# Side-chain choices in a minibinder against an NYN domain protein

How does a small helical protein cover a surface where greasy side chains lie beside charged ones? Burying nonpolar groups is generally favorable, but taking water away from a charge carries a cost. The target here, an NYN domain-containing protein from Nitriliruptoria, poses this problem with a site that mixes leucine, methionine and alanine with aspartate and arginine. Every structure and binding effect below is computed by a model that predicts and scores interfaces, and none is measured.

Target sequence: MIQILVDADNVTAARLRAFLRAVPFDEVEMVVAGSPAAVAGATWPIGAVIHEVTGWQQADLALAAAYRPGTQPLVVVSGDGDFSMLAATHGGPVLVVSDRPSSRLRAAGTVVDPVVDGPDAVRHWFDAVLDSTME

Starting binder, 73 residues: QNRRFSDDDLRDLLDFFARYASDENYRQMAAVVREVGSARTADSIMEALRRKGLKSVLIAFQIWLAHFRAANQ

The predicted pose of the binder on its target:
């Protein structure tokens, strides 16, 4: 199963919705954290674990606590540099979904902006990792 | 598990911070390790980090803890 960690406050609702259109929902375990307003800006798949949080870095804390190390593909929907350590130490392929990734986060994985690069860039990454890990 | 970390476990934790975290976060983590002394459990360290408002350090600690627990399963 592909692990997806979403910081809903870090990216725009339009980027979240563009990303979600490309997600193979039956192949993913998704955890979402963010303010109630940010969470309400998108429709999440059934089975997503949602943490509505408020306050400085509370979404990051919830996502770090939910993170499961391994060799499975990982998607981080955030550009926040606090995730650079997580991405750098993960044992499998990493996709970073952001229009403004920190330089350390950019160095740790493939970066896609689902609005600028289009949802096909996201879909292509999912297809590639599913072909190489699920077969 | 809320077992006390061994000296080797805490060395691994600080090596992780030296490798992946900022110098400031390393110093802050090291200070908390000294502060908790013999009460060196995941809960005591997290409580100390929360009390001090060191959220970036707490995030990094949780990432290390995830790897530590996965390696010790």
């Amino acid at each position: 199963m592909i692990q997806i960690l979403v910081d809903a406050d870090n990216v725009t609702a339009a980027r979240l919705r563009a990303f979600l259109r490309a997600v193979p929902f039956d192949e993913v375990e998704m955890v979402v954290a963010g303010s109630p307003a940010a969470v309400a800006g998108a429709t999440w798949p059934i089975g997503a674990v949602i943490h509505e949080v408020t306050g400085w870095q509370q979404a990051d804390l919830a996502l770090a606590a939910a993170y499961r190390p391994g060799t499975q593909p990982l998607v981080v929907v955030s550009g926040d540099g606090d995730f650079s350590m997580l991405a750098a130490t993960h044992g499998g392929p990493v996709l970073v979904v952001s229009d403004r990734p920190s330089s350390r986060l950019r160095a740790a994985g493939t970066v896609v902006d689902p609005v600028v690069d289009g949802p096909d860039a996201v879909r292509h990454w999912f297809d590639a990792v599913l072909d190489s890990t699920m077969e | 598990q809320n077992r006390r970390f061994s000296d080797d476990d805490l060395r691994d934790l600080l090596d992780f911070f030296a490798r992946y975290a900022s110098d400031e976060n390393y110093r802050q983590m090291a200070a908390v390790v000294r502060e908790v002394g013999s009460a060196r459990t995941a809960d005591s360290i997290m409580e100390a980090l929360r009390r001090k408002g060191l959220k970036s350090v707490l995030i990094a600690f949780q990432i290390w803890l995830a790897h530590f627990r996965a390696a010790n399963q």

The binder meets the target mainly through helix 4, with F16 and Y20 contributing from helix 1. Each variant is made from the baseline, meaning the best design so far, and is compared with it. The starting binder is the first baseline.

1. What happens when the binder takes Y20M in helix 1 and H67S in helix 4? The result is a large predicted loss. In the baseline, Y20 rests against target M85 and T89, while H67 touches target P69 and hydrogen-bonds to T89. The variant cannot be placed reliably on the target, so its contacts are unknown. Removing both rings around T89 is a plausible cause, though their shares cannot be separated.

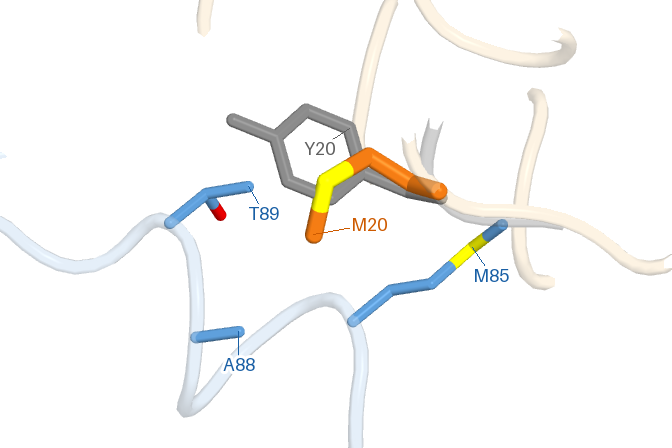
Y20M beside target M85, A88 and T89, with the old side chain gray, the new one orange and target residues blue. Each close-up shows one of several predicted models, with close polar atoms joined by dashes; the discussion ignores those that don't recur across predictions.

2. How does helix 4 respond to L58M with Q62A? Predicted affinity is higher, and this variant becomes the baseline. M58 keeps the leucine's contact with target L61. Binder Q62 lies against target A65, whereas its replacement meets A64. A small, helix-favoring alanine may let the two helices sit closer, but this comparison supports only the pair.

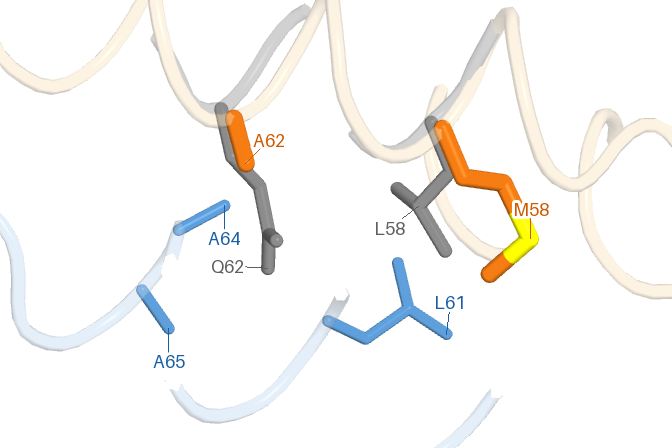
Q62A and L58M with target L61, A64 and A65.

3. What follows from Y20K in helix 1 plus A60F in helix 4? The pair is predicted to be harmful and is set aside. K20 retains the tyrosine's contact with target M85 but misses T89, and F60 touches M85 as the alanine does. Binder F16 also loses target T89, and binder H67 loses a contact it makes with target Y67 in the baseline. Either a new charge or extra bulk beside M85 could disturb this patch.

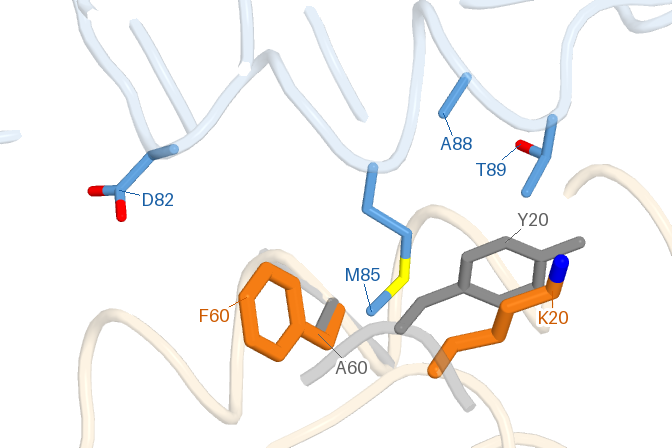
Y20K and A60F near target D82, M85, A88 and T89.

4. How does Y20I fare alongside A70M, near the end of helix 4? It is inferior by the score. I20 still reaches target M85 and T89 and adds a hydrogen bond from its backbone to target R104, while M70 keeps the alanine's contact with target P69. Binder F16, however, parts from M85. Helix 1 may be seated less well, although the contacts give no clear explanation.

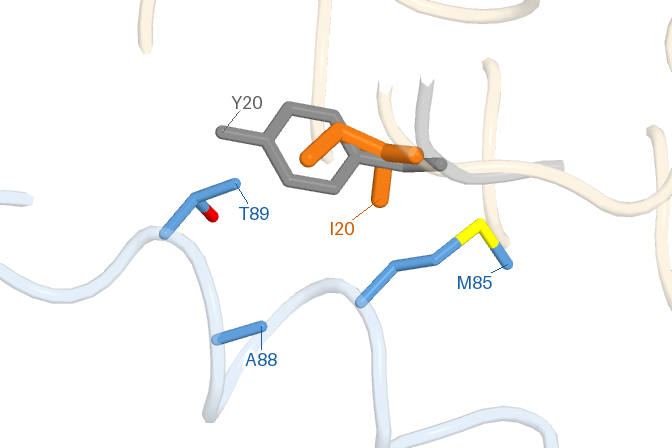
Y20I with target M85, A88 and T89.

5. Suppose A70M is paired with I63Q, in the middle of helix 4? Predicted affinity is much lower, and no dependable bound arrangement emerges. In the baseline, I63 lies against target M85 and L86, and A70 against target P69. Glutamine would bring a polar amide into a nonpolar patch, a likely penalty, although A70M may contribute too.

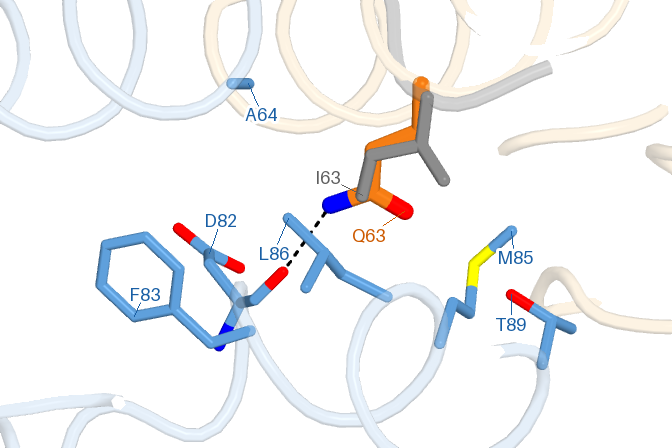
I63Q among target A64, F83, M85 and L86.

6. What is the effect of M58I and A60L, both in helix 4? They are predicted to be very harmful. I58 keeps target L61 and adds W56, and L60 still touches target M85. Elsewhere, binder F16 loses M85 and binder H67 loses target Y67. As in variant 3, a larger residue at 60 accompanies lost contacts nearby, which suggests crowding, but the branched isoleucine at 58 could also be responsible.

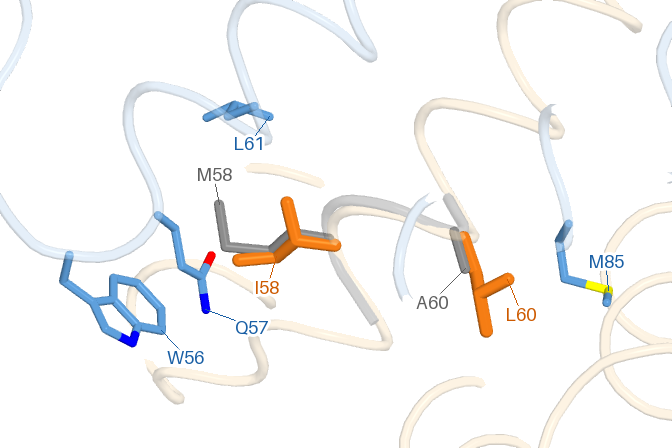
M58I and A60L with target W56, L61 and M85.

7. Does it matter if the binder takes A21G in the loop after helix 1 and A66T in helix 4? Yes, this gives a predicted loss. Position 21 only grazes the target with either residue. T66 keeps the alanine's contact with target P69, adds Y67 and hydrogen-bonds to the backbone of target A64, while binder A62 loses A64. The backbone of binder Y20 also bonds to target R104. The new bonds may fail to repay glycine's flexibility or threonine's weaker preference for helices.

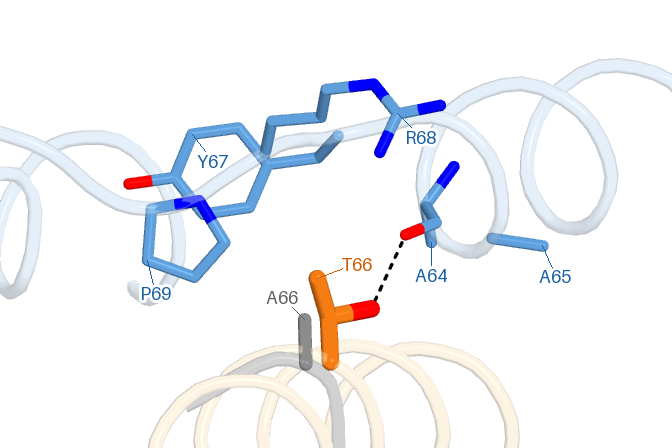
A66T beside target A64, Y67 and P69.

8. Where do Y20Q in helix 1 and I59F in helix 4 leave the design? They are predicted to be harmless but bring no clear gain, so the baseline stays. Q20 preserves the contacts with target M85 and T89. F59 keeps the isoleucine's target partners D60, L61 and D82 and extends to A64 and F83. Binder I63 gains target A64 as A62 loses it, and binder H67 loses target Y67. Both mutations may be tolerated, or one may offset the other.

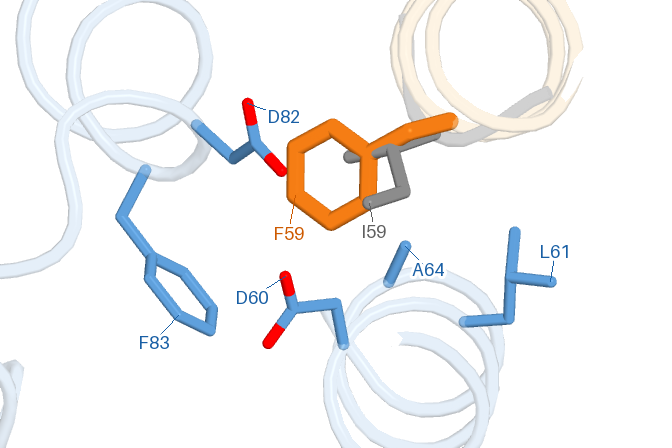
I59F with target D60, L61, A64, D82 and F83.

9. What about I59Q and I63L, a turn apart on helix 4? This variant is far inferior by the score, and its position on the target is uncertain. The baseline isoleucines form a nonpolar ridge, running from target D60, L61 and D82 to M85 and L86. Making one polar while reshaping the other probably spoils that fit.

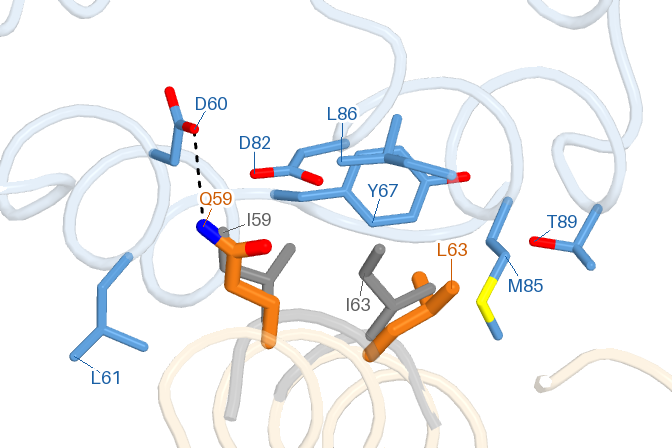
I59Q and I63L near target D60, L61, D82, M85 and L86.

10. How do M58L and H67E, on the same helix, compare with the baseline? They bring a large predicted loss, with no trustworthy complex to inspect. Baseline M58 touches target L61, while H67 sits among target Y67, P69 and T89 and hydrogen-bonds to the threonine. Since the starting binder docks with leucine at 58, suspicion falls on glutamate, which replaces a ring with a charge that is costly to bury.

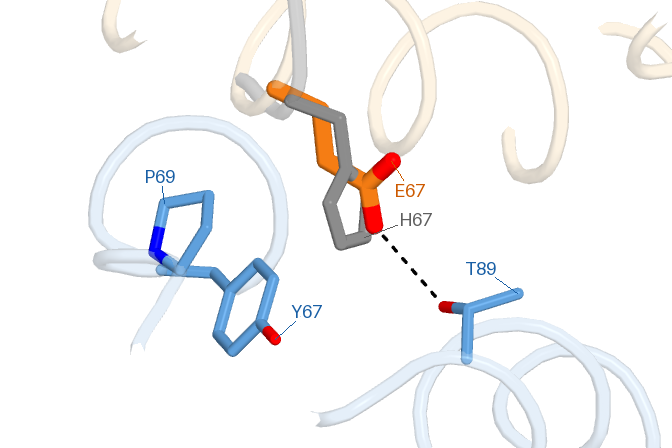
Binder H67E with target Y67, P69 and T89.

11. What comes of enlarging helix 4 side chains through I63W and A66M? Predicted affinity is far lower, and the binder finds no convincing placement. In the baseline, I63 meets target M85 and L86, and A66 meets target P69. The likely inference is that this face of the helix lacks room for one or both larger residues.

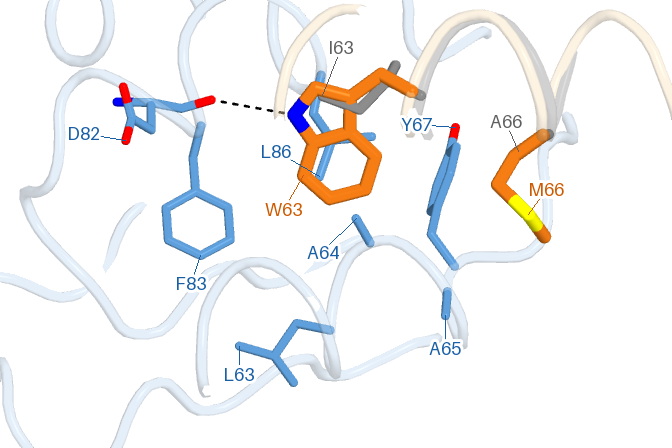
I63W and A66M near target A64, Y67, F83 and L86.

12. And if two helix 4 alanines acquire hydroxyls, through A62S and A66S? The change is predicted to be harmful. The serines retain the respective contacts with target A64 and P69. S66 adds a hydrogen bond to the backbone of target Y67, and the backbone of binder Y20 adds one to target R104. Such bonds may merely replace bonds to water, while serine supports a helix less well than alanine.

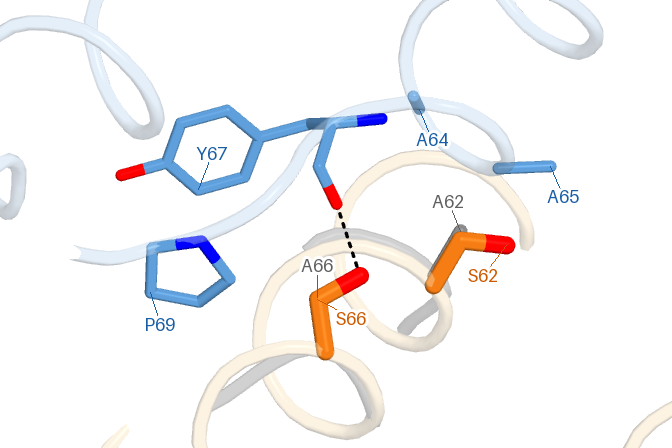
A62S and A66S with target A64, A65, Y67 and P69.

13. What results from S22P, in the loop after helix 1, together with I63V? The pair is predicted to be helpful and joins the baseline. S22 has no consistent partner, but P22 leans on target R104, which also hydrogen-bonds to the backbone of binder Y20. V63 keeps target L86 while giving up M85 in this structure, and binder H67 loses target Y67. Proline may steady the loop and valine may ease the fit, but neither is tested alone.

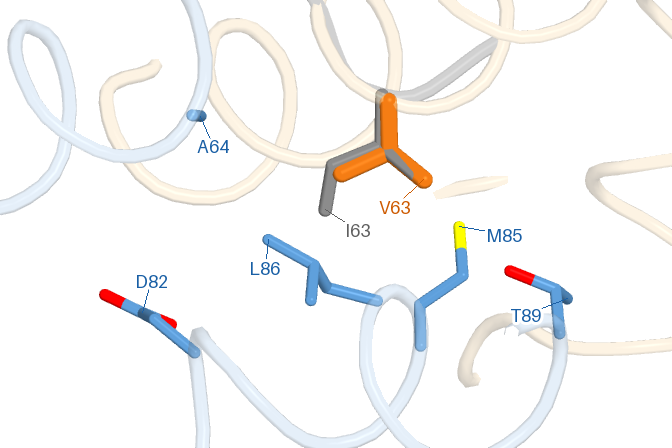
I63V beside target A64, M85 and L86.

14. How does the design respond to F16M in helix 1 and I59R in helix 4? It suffers a large predicted loss. M16 keeps the phenylalanine's contacts with target M85 and T89, and binder Y20 gains target A88. R59 retains the isoleucine's neighbors, forms salt bridges with target D60 and D82 and hydrogen-bonds to Q58, while binder K55 loses target Q57. Attractive as the charge pairing looks, confining a long, strongly hydrated side chain may cost more than it returns.

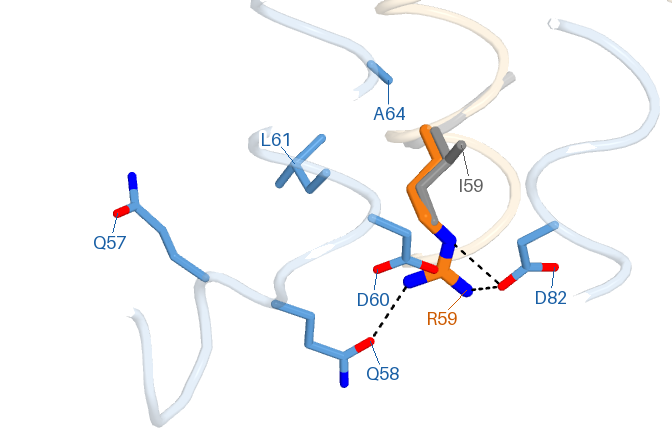
I59R with target Q58, D60, L61 and D82.

15. What do N2D, near the binder's amino terminus, and M58L do? Predicted affinity is about the same, and neither is carried forward. Position 2 makes no lasting target contact in either form. L58 touches target L61 just as methionine does, although binder A62 loses target A64. Leucine and methionine thus seem nearly interchangeable here, hinting that Q62A matters more in variant 2.

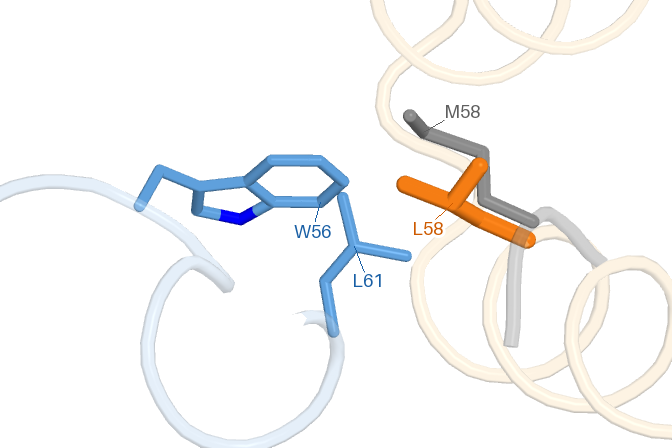
M58L beside target W56 and L61.

16. What if F16M is combined with I59V? This variant is far superior by the score and becomes the baseline. M16 holds on to target M85 and T89, while binder F17 gains M85 and Y20 gains target A88. V59 stays against target D60 and D82 but no longer reaches L61. Variant 14 differs only at position 59, so the predictions strongly prefer valine to arginine there. How the gain over the previous baseline divides between F16M and I59V remains open.

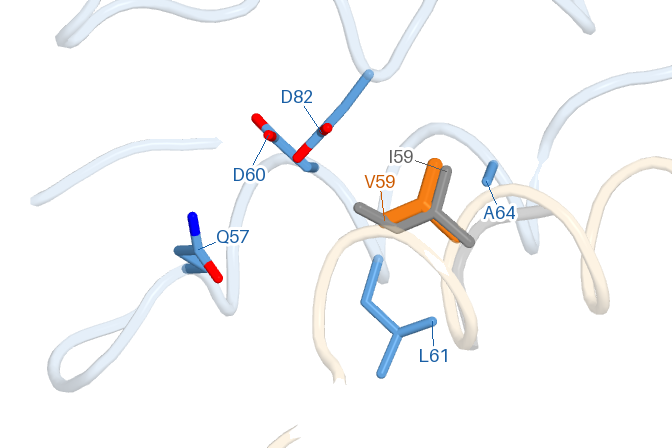
I59V with target D60, L61 and D82.

17. How does M58L perform with A62G, one turn along helix 4? Predicted affinity is lower, so the baseline stands. L58 maintains the contact with target L61, but G62 only brushes target A64, where alanine fits against it. Because M58L appears harmless in variant 15, glycine is the likelier cause: it removes the contacting methyl group and tends to loosen helices.

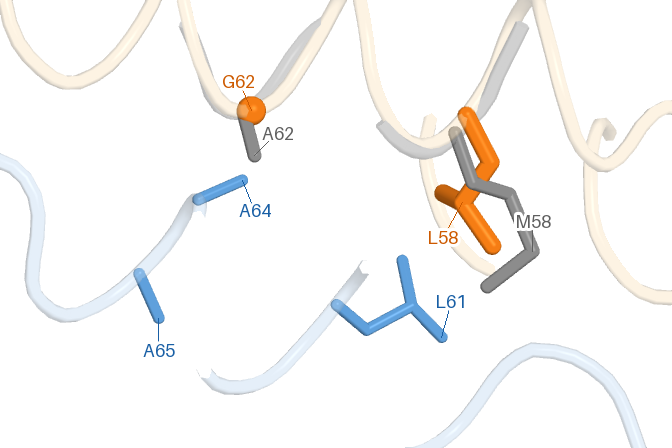
M58L and A62G near target L61, A64 and A65.

18. What is the outcome of A21Q in the loop and K55L early in helix 4? The pair is predicted to make little difference and is not kept. Q21 makes fuller contact with target M85 than alanine does, but binder F17 loses M85 and P22 loses target R104. L55 keeps target Q57 and drops W56, while binder S56 gains a hydrogen bond to Q57. These exchanges at the edges of the interface may simply cancel.

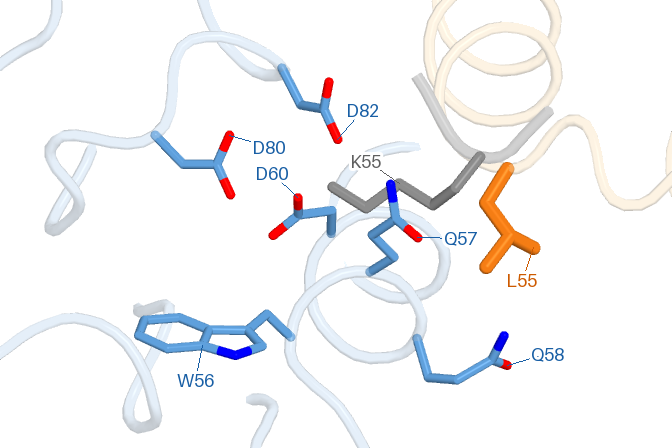
K55L with target W56, Q57 and Q58.

The best design overall is variant 16, which carries F16M, S22P, L58M, I59V, Q62A and I63V. Its predicted affinity is far higher than that of the starting binder, and its interface is modelled with confidence.

Final sequence: QNRRFSDDDLRDLLDMFARYAPDENYRQMAAVVREVGSARTADSIMEALRRKGLKSVMVAFAVWLAHFRAANQ

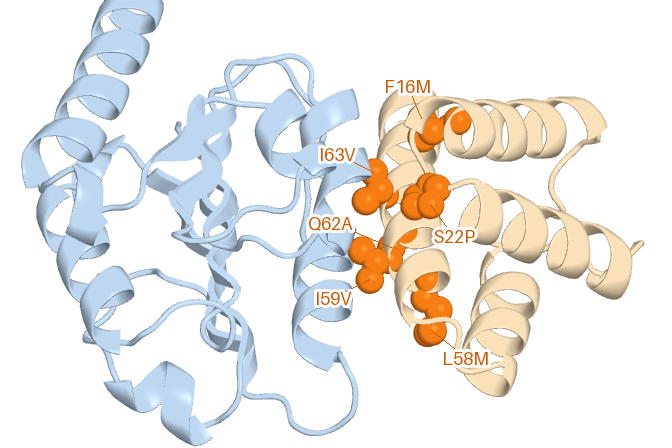
The final complex, with the target pale blue, the binder pale orange and side chains that differ from the start as orange spheres.

What, then, does this target want from a binder? The predictions favor a compact, largely nonpolar face on helix 4: valine at 59 against target D60 and D82, valine at 63 against target M85 and L86, and methionine or leucine at 58 against target L61. They favor alanine at binder positions 60, 62, 66 and 70, facing target M85, A64 and P69. Binder H67, with its hydrogen bond to target T89, is worth keeping, since both variants that replace it show large predicted losses. On helix 1, M16, F17 and Y20 together cover target M85, A88 and T89, and P22 in the following loop reaches target R104.

Because the mutations come in pairs, most cautions about single positions are inferences. The predictions disfavor arginine or glutamine at binder position 59, although phenylalanine appears tolerated. They also disfavor glutamine or tryptophan at 63, extra bulk at 60, glycine at 62, and hydroxyl groups at 62 or 66. On this surface, they generally favor a close fit of modest nonpolar side chains over added side-chain hydrogen bonds and salt bridges.